The starting design is a 68-residue helical minibinder, modelled against a GyrI-like domain-containing protein from Wielerella bovis.

Target sequence: MQTTLPVFRVAGLHAIIRVAHQADDLAALWQNWLQGSLKDTLPAFSKTVYCVRYDYQVDGSFSVIIGYLMANDTELEATVNDVWLPSQQYQVYTLSEKQYSAALSVWTQIAQGDLSRRFQADFESYPAFGDARVYVGIEGQVDISEEF

Starting binder sequence: NDEEELARGEALMSLIQQIRIQSAFQKVVRDGDDTELQAMLAGMTPEQQEAARKKLRHFKRQQRRQRQ

The two are predicted to dock like this:
Amino acid sequence: MQTTLPVFRVAGLHAIIRVAHQADDLAALWQNWLQGSLKDTLPAFSKTVYCVRYDYQVDGSFSVIIGYLMANDTELEATVNDVWLPSQQYQVYTLSEKQYSAALSVWTQIAQGDLSRRFQADFESYPAFGDARVYVGIEGQVDISEEF
Amino acid sequence: NDEEELARGEALMSLIQQIRIQSAFQKVVRDGDDTELQAMLAGMTPEQQEAARKKLRHFKRQQRRQRQ
């Protein structure tokens, strides 16, 4: 399944994911999110958890934010990170389990395939009800009529 | 259970709807402007509309706490 989404904002807890330490860095970020207070104090209207990958570097490192969908004009404390995902088309994958370890299997499959990725921003969604999913930004036409 | 009910209502909406309705709620709370919200509700089923209205009431309570 493919879908096109408008620009949106996610705010939460940030880490850089190092090339040689990806599994450890991701596990640590998730642990810090789950054990920390930010998940309880952010002014989010939805408690669906997002994990956004962005700022992909030539050396293979990238940034991650784990957090909540955030309104465009919400003011955040200085210690809270945010990211704005661009308007783009996504290839969507439904996870077999609602946990990030299932997403790691999907990312492995994506890296082994030939999907035409944009490498701008990608994300995973973990709702309380319904399926968890991975959204991978892909090259293609952005349908402006769908956005407007 | 308010949180569970709100999460069930959220599951009735597409991700696009969730992204847009968050902005519409902010306009209602900040400016008293429900134009965008009403336009979105017109495109929703009655069940989705009820879920959105419950979410707005919760959002208003949450926003009052943030602005103390």
């Amino acid at each position: 399944m493919q879908t096109t989404l408008p620009v949106f904002r996610v705010a939460g807890l940030h880490a850089i994911i190092r090339v040689a330490h990806q599994a450890d860095d991701l596990a640590a970020l998730w642990q810090n999110w789950l054990q920390g207070s930010l998940k309880d104090t952010l002014p989010a209207f939805s408690k669906t958890v997002y994990c956004v990958r962005y700022d992909y570097q030539v050396d293979g490192s990238f940034s991650v934010i784990i957090g909540y969908l955030m309104a465009n004009d919400t003011e955040l404390e200085a210690t809270v990170n945010d990211v704005w995902l661009p308007s783009q088309q996504y290839q969507v994958y439904t996870l077999s389990e609602k946990q990030y370890s299932a997403a790691l299997s999907v990312w492995t499959q994506i890296a082994q395939g030939d999907l035409s990725r944009r490498f701008q921003a990608d994300f995973e969604s973990y709702p309380a009800f319904g399926d968890a999913r991975v959204y991978v930004g892909i090259e293609g036409q952005v349908d402006i009529s769908e956005e407007f | 259970n308010d949180e569970e009910e709100l999460a069930r209502g959220e599951a009735l909406m597409s991700l696009i709807q969730q992204i847009r309705i968050q902005s519409a709620f902010q306009k209602v709370v900040r400016d008293g402007d429900d134009t965008e919200l009403q336009a979105m509700l017109a495109g929703m089923t009655p069940e989705q509309q009820e879920a959105a209205r419950k979410k707005l009431r919760h959002f208003k309570r949450q926003q009052r706490r943030q602005r103390q």

The binder's helix 2 lies across the target's strands and neighbouring loops. Its Leu15 rests against target Leu5, Tyr50, Phe123 and Tyr135, and its Ile19 against target Pro6, Phe8 and Leu69. Helix 1 covers target Phe129, while helix 4 follows the target loop from Pro43 to Phe45.

All structures here are predicted, and each effect comes from comparing computed interfaces, not from measurement. Every step alters the parent sequence, meaning the best design so far, and a substitution is carried forward only if its variant ranks higher.

## Step 1: Glu10→Pro

Binder Glu10, in helix 1, forms a hydrogen bond with target Ser46. Once Glu10→Pro is made, the binder is predicted to grip the target more loosely than the parent sequence does. The variant cannot be placed reliably, so its contacts are unknown. Proline lacks the backbone amide hydrogen that a helix relies on, and it probably distorts helix 1.

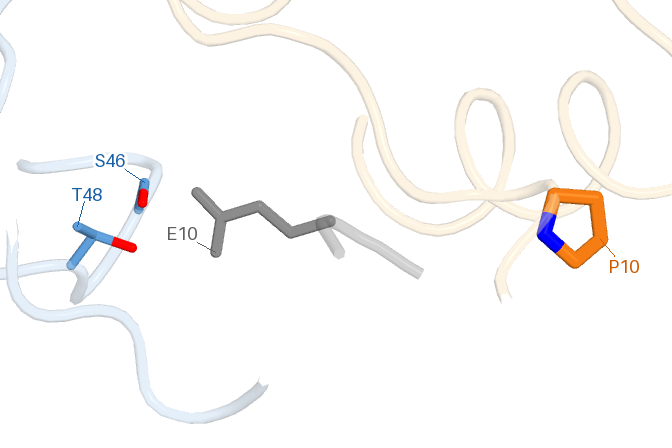
Glu10→Pro overlaid on the parent's pose, with the old side chain in gray, the new one in orange, and target Ser46 and Thr48 in blue. Dashes in these pictures mark polar contacts in a single prediction; some don't hold up in repeat predictions, and the text doesn't count them.

## Step 2: Glu10→Thr and Ala11→Leu

This step replaces binder Glu10, the partner of target Ser46, along with Ala11, which grazes target Phe129. With both substitutions, the binder is predicted to be on par with the parent sequence, which stays. It sits differently, and neither new residue keeps a consistent hold on the target. Glu10 thus appears replaceable, at least in this pairing, which suggests that proline's problem lies in the backbone.

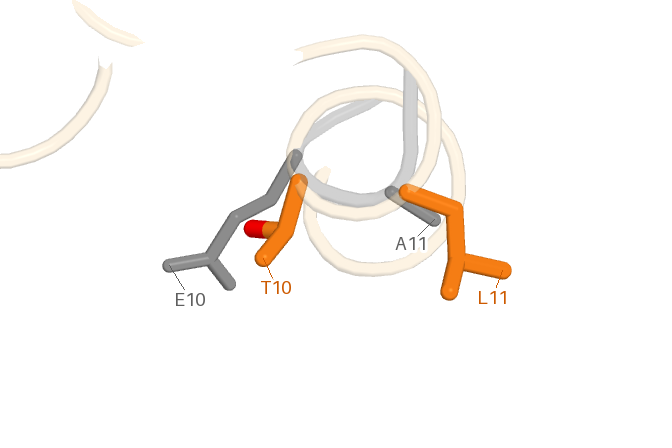
Glu10→Thr and Ala11→Leu, with the parent overlaid on the new pose and no target residue near enough to draw.

## Step 3: Ala11→Leu and Ile16→Leu

Binder Ala11 lies at the edge of target Phe129, and Ile16, in helix 2, brushes target Thr4 and Leu5. Changing both to leucine is computed to be neutral for binding, and neither is kept. The binder again shifts, and neither leucine settles against the target, so the added hydrophobic surface seems to go unused.

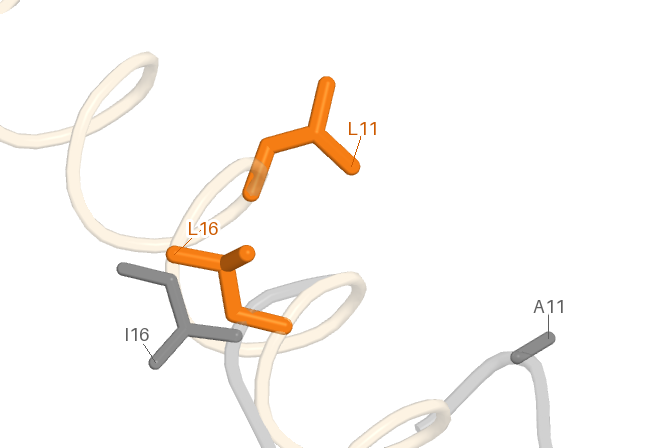
Ala11→Leu and Ile16→Leu, with the parent superimposed on the new pose and no target residue in drawing range.

## Step 4: Ile16→Ala

Binder Ile16, in marginal contact with target Thr4 and Leu5, is now cut back to a methyl group. Under Ile16→Ala, predicted affinity for the target goes up, and this variant becomes the parent sequence.

Ala16 itself only skims target Leu5, but packing appears elsewhere: binder Glu3 against target Lys47, Glu10 against target Ser46, and Gln62 against target Pro43. Alanine favors a helix more than β-branched isoleucine does, and its small size may let the whole binder settle closer.

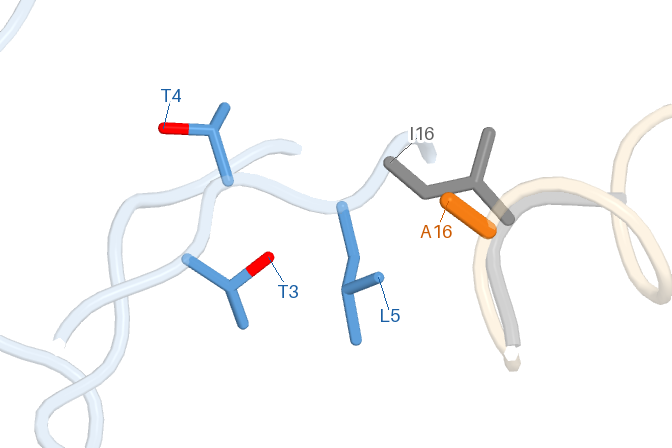
Ile16→Ala beside target Thr3, Thr4 and Leu5.

## Step 5: Arg8→Glu

Binder Arg8, in helix 1, lies against the ring of target Phe129. The Arg8→Glu variant is expected to bind the target less avidly than the parent sequence. Glu8 still meets that ring, but binder Glu3 loses its packing with target Lys47. An aromatic face generally suits arginine's flat, positive guanidinium group better than a carboxylate, which may explain the difference.

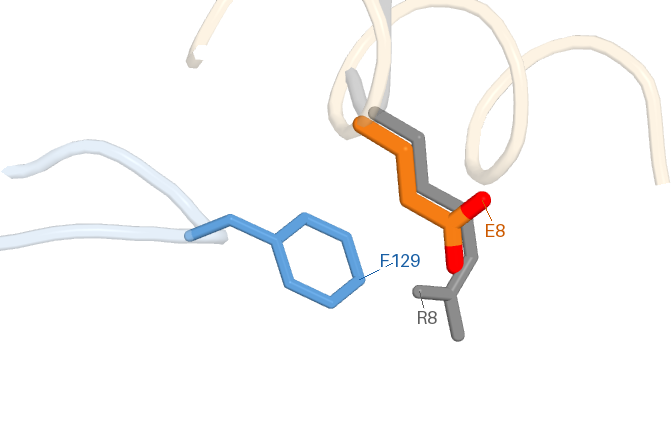
Arg8→Glu next to target Phe129.

## Step 6: Glu4→Lys and Arg8→Leu

Binder Glu4 and Arg8, a helical turn apart, both rest on target Phe129. Once Glu4→Lys and Arg8→Leu are made, the modelled binder grips the target far more loosely than the parent sequence does. Leu8 stays against the ring, while Lys4 hardly reaches it. Poorer coverage of the ring and altered charges along helix 1 could both contribute, and the loss cannot be assigned to either substitution alone.

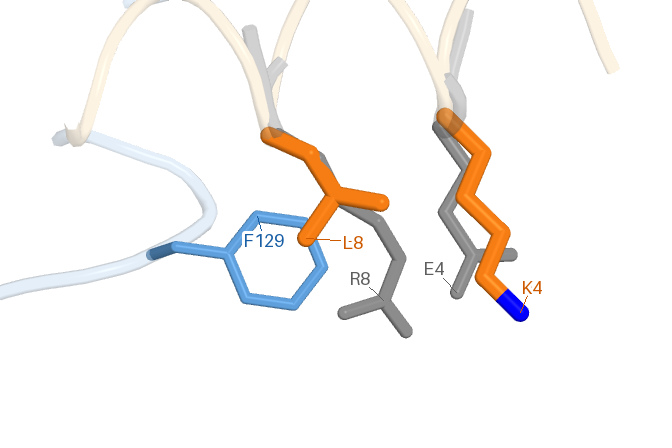
Glu4→Lys and Arg8→Leu around target Phe129.

## Step 7: Ile21→Arg

In the parent sequence, Ile21 of helix 2 leans on target Phe45. Ile21→Arg is predicted to make a far poorer binder. The pose changes, and Arg21 finds no lasting partner on the target. A long, charged side chain is probably hard to accommodate where a compact hydrophobic one meets this loop.

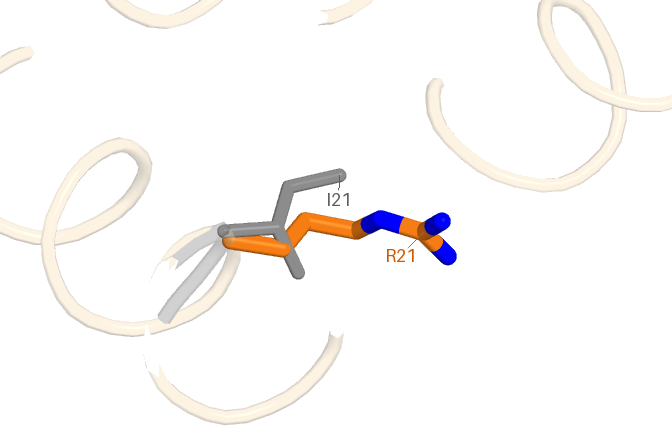
Ile21→Arg, with the parent overlaid on the new pose and no target residue close enough to show.

## Step 8: Ala11→Gly

The methyl group of binder Ala11 just reaches target Phe129. The Ala11→Gly change is computed to hurt binding. Gly11 has no stable contact with the target, but little contact is there to lose, so the likelier cost is glycine's flexibility, which tends to destabilize a helix.

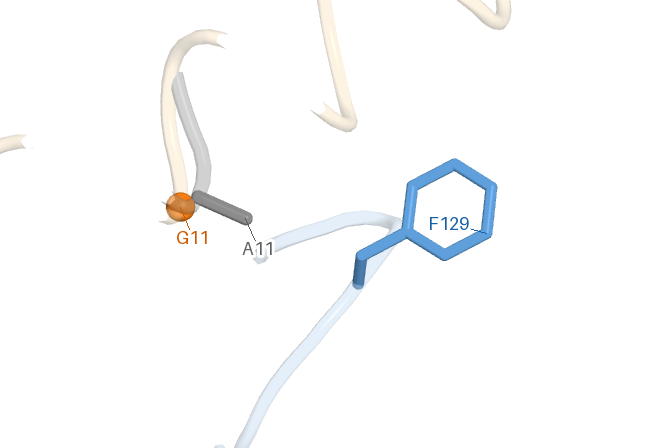
Ala11→Gly near target Phe129.

## Step 9: Gln26→Lys

Binder Gln26, in helix 2, sits against target Ala71 and hydrogen-bonds to target Asp73. Under Gln26→Lys, predicted affinity goes down. Although lysine could in principle pair with the aspartate, the binder adopts another pose in which Lys26 engages nothing on the target consistently. This loop may prefer a neutral amide, which can both donate and accept hydrogen bonds.

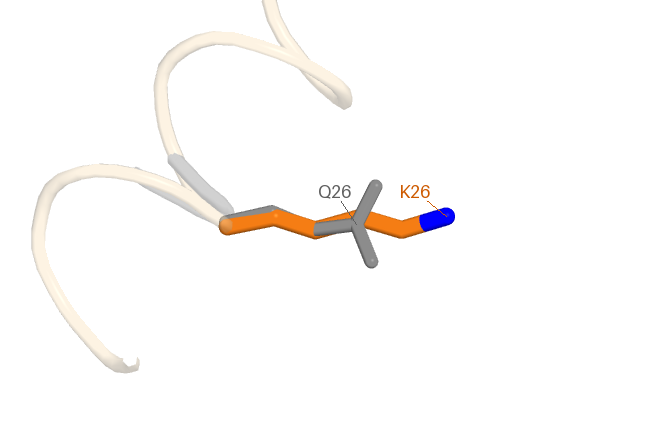
Gln26→Lys, with the parent superimposed on the new pose and no target residue near enough to appear.

## Step 10: Arg8→Tyr

Here an aromatic ring replaces binder Arg8, the neighbour of target Phe129. The Arg8→Tyr variant is expected to bind less avidly than the parent sequence.

Tyr8 keeps the contact, and binder Arg30 gains packing against target Asp73. However, binder Glu3 no longer rests on target Lys47, nor Glu4 on target Phe129. Glutamate, leucine and tyrosine all reach the ring from position 8, so touching it seems insufficient. Arginine's charge and shape may also help position helix 1.

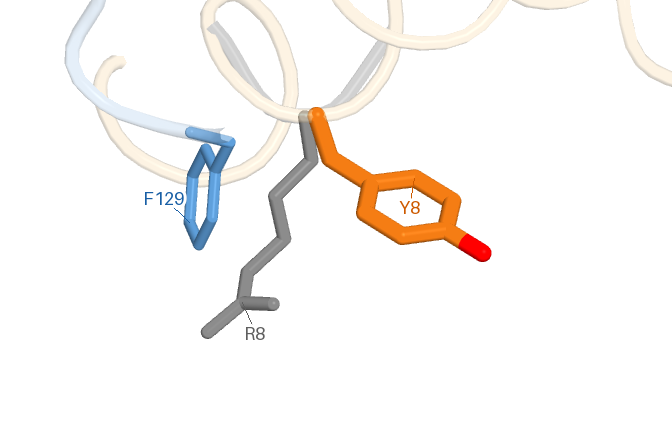
Arg8→Tyr alongside target Phe129.

## Step 11: Gln63→His

Binder Gln63, in helix 4, makes only glancing contact with target Thr74. Once Gln63→His is made, the binder is predicted to grip about as tightly as the parent sequence, which is retained. His63 has no regular target partner. At target Asp73, packing by binder Arg30 appears while the hydrogen bond from binder Gln26 disappears, and these changes may offset each other.

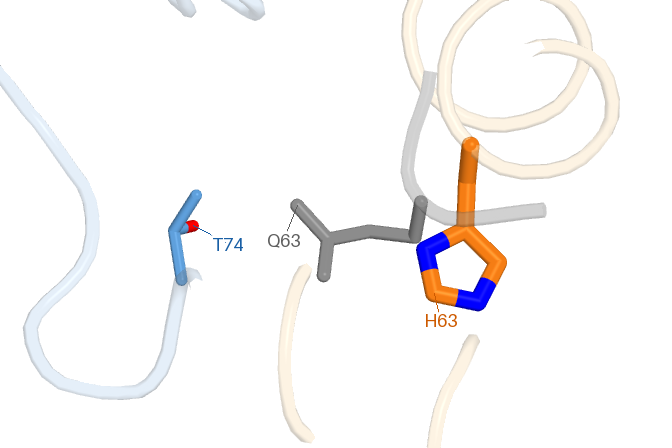
Gln63→His near target Thr74.

## Step 12: Gln18→Ala

Binder Gln18, in helix 2, lightly touches target Phe45 and Ser46. With Gln18→Ala, the prediction is a far poorer binder than the parent sequence. Ala18 grazes target Phe45 and Leu69, and so small a change in contacts does not explain so large a drop. One possibility is that the longer side chain fills space that alanine leaves empty.

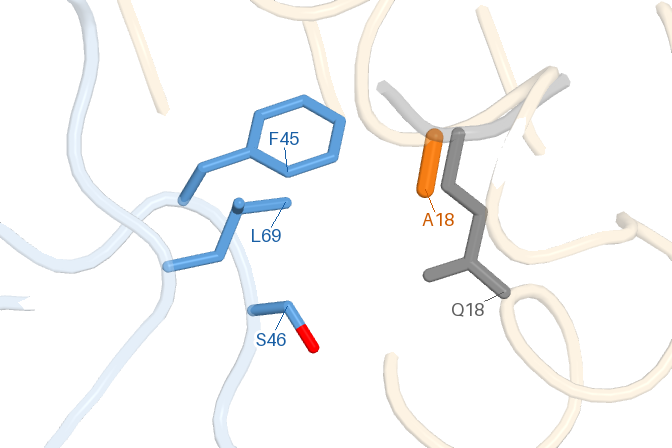
Gln18→Ala with target Phe45, Ser46 and Leu69.

## Step 13: Gln22→Leu

Binder Gln22, in helix 2, nestles among target Phe45, Leu69 and Ala71 and hydrogen-bonds to the backbone of target Met70 and Ala71. The Gln22→Leu change is predicted to help binding, and it joins Ala16 in the parent sequence.

Leu22 keeps the same packing partners without the hydrogen bonds. Elsewhere, packing is lost between binder Glu10 and target Ser46, and between binder Phe59 and target Phe45. The side chains around position 22 are nonpolar, so leucine probably gains more from burial than glutamine, whose hydrogen bonds must first repay the cost of leaving water.

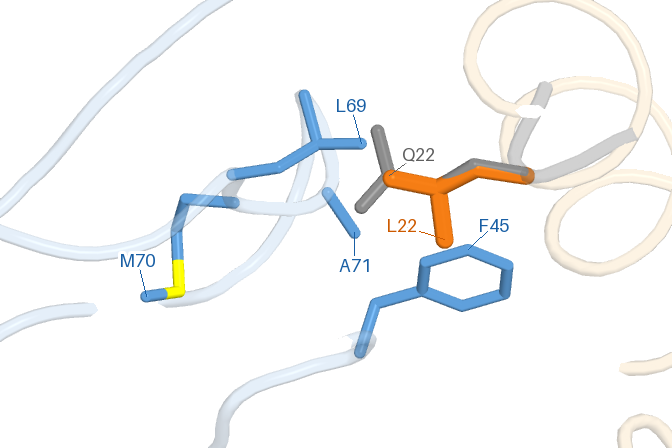
Gln22→Leu among target Phe45, Leu69, Met70 and Ala71.

## Step 14: Leu22→Ala

Binder Leu22 now spans target Phe45, Leu69 and Ala71. Under Leu22→Ala, computed affinity goes down sharply, so leucine stays. Ala22 reaches only target Phe45, and the return of binder Phe59 to that ring does not compensate. Being nonpolar is apparently not enough here: the side chain must also be large enough to fill the site.

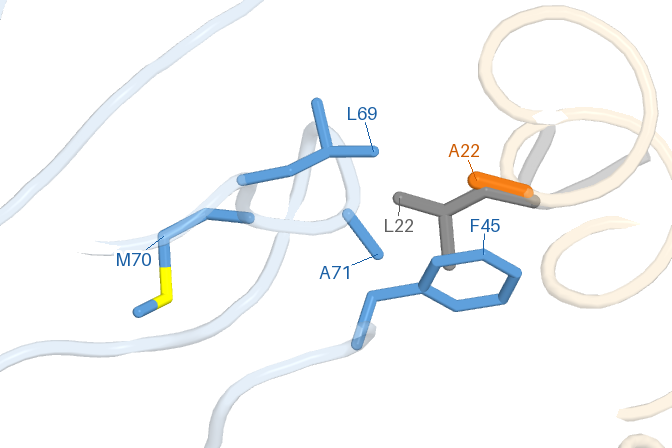
Leu22→Ala among target Phe45, Leu69, Met70 and Ala71.

## Step 15: Gln18→Leu and Ile21→Leu

In the current parent sequence, Gln18 skims target Phe45 and Ser46, and Ile21 only brushes target Phe45. The variant with leucine at both positions is expected to bind more avidly, and both substitutions are carried forward.

Leu18 sits against target Phe45, Leu21 remains at its fringe, and binder Glu10 regains its packing with target Ser46. Better hydrophobic coverage of the ring is a plausible reason, though neither substitution is tested alone and the credit belongs to the pair.

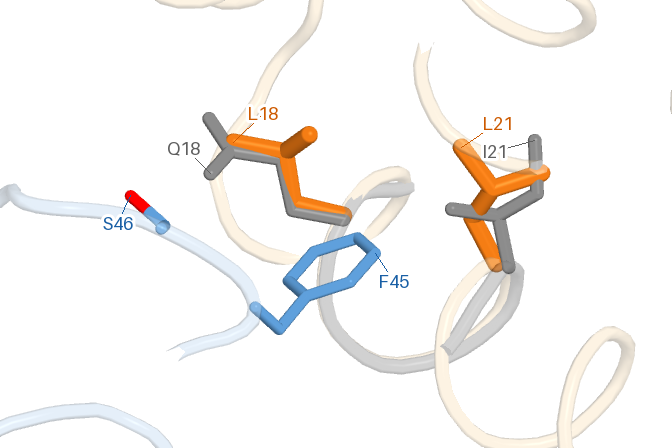
Gln18→Leu and Ile21→Leu beside target Phe45 and Ser46.

## Step 16: Gln63→Arg

Binder Gln63 still lies just within reach of target Thr74. Once Gln63→Arg is made, the modelled binder grips about as tightly as the parent sequence does, so glutamine remains. Arg63 forms a salt bridge with target Asp73. At the rim of an interface, such a pair may earn little more than it costs to shed water and immobilize a long side chain.

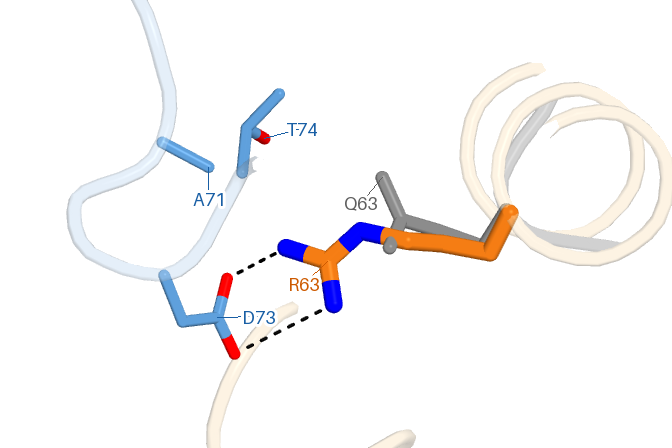
Gln63→Arg with target Ala71, Asp73 and Thr74.

## Step 17: Ala7→Phe

Binder Ala7, in helix 1, is tucked against target Phe129. Ala7→Phe is predicted to give a poorer binder than the parent sequence and is not kept. Phe7 contacts target Lys47 as well as Phe129, while binder Glu3 loses its packing against that lysine. The large ring may crowd a spot where alanine allows a close approach.

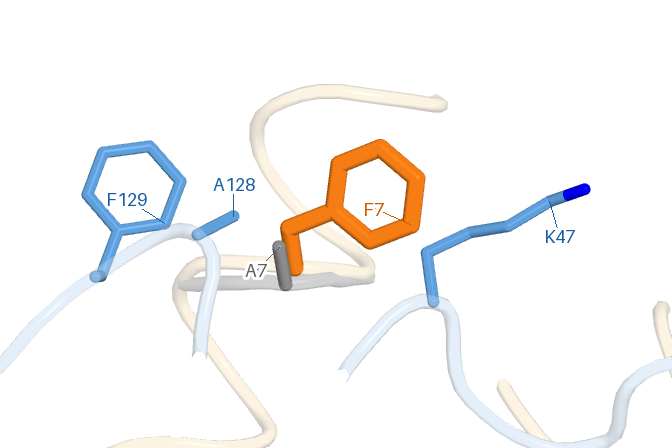
Ala7→Phe with target Lys47, Ala128 and Phe129.

## What this target wants from a binder

The best design of the series comes from step 15 and carries Ile16→Ala, Gln18→Leu, Ile21→Leu and Gln22→Leu. It is predicted to bind far better than the starting design, and its interface is modelled with confidence.

Final binder sequence: NDEEELARGEALMSLAQLIRLLSAFQKVVRDGDDTELQAMLAGMTPEQQEAARKKLRHFKRQQRRQRQ

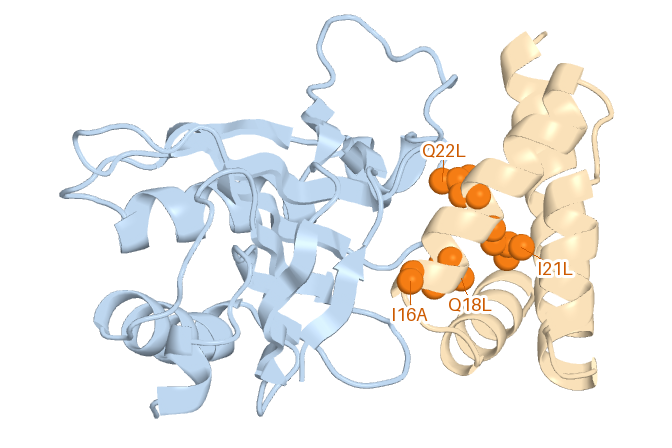
The final complex, with the target in pale blue, the binder in pale orange and the side chains that differ from the start as orange spheres.

The predictions favor a hydrophobic face on the binder's helix 2. Leu15 and Ile19, never varied here, cover the target's strands. Position 22 suits a leucine-sized nonpolar side chain that reaches target Phe45, Leu69 and Ala71. Binder Leu18 and Phe25 also surround target Phe45, with Leu21 at the margin, while position 16 does best with a small alanine.

Around this core, the favored design mixes packing with polar contacts. In helix 1, Glu4, a small Ala7 and Arg8 enclose target Phe129, Glu3 pairs with target Lys47, and Glu10 hydrogen-bonds to target Ser46. In helix 2, Gln26 bonds to the backbone of target Asn72, and Arg30 forms a salt bridge with target Asp73. In helix 4, Lys55 and Gln62 bond to the target backbone at Phe45 and Ala44 respectively, while Phe59 rests on target Ala71 and Gln66 on target Pro43. Binder position 63 accepts histidine or arginine without clear benefit.

The predictions argue against proline at binder position 10 or glycine at 11, alanine at 18 or 22, a bulky ring at 7, a positive charge at 21 or 26, and replacing Arg8. Overall, they favor intact helices and well-fitted nonpolar side chains around target Phe45 over an extra salt bridge at the rim.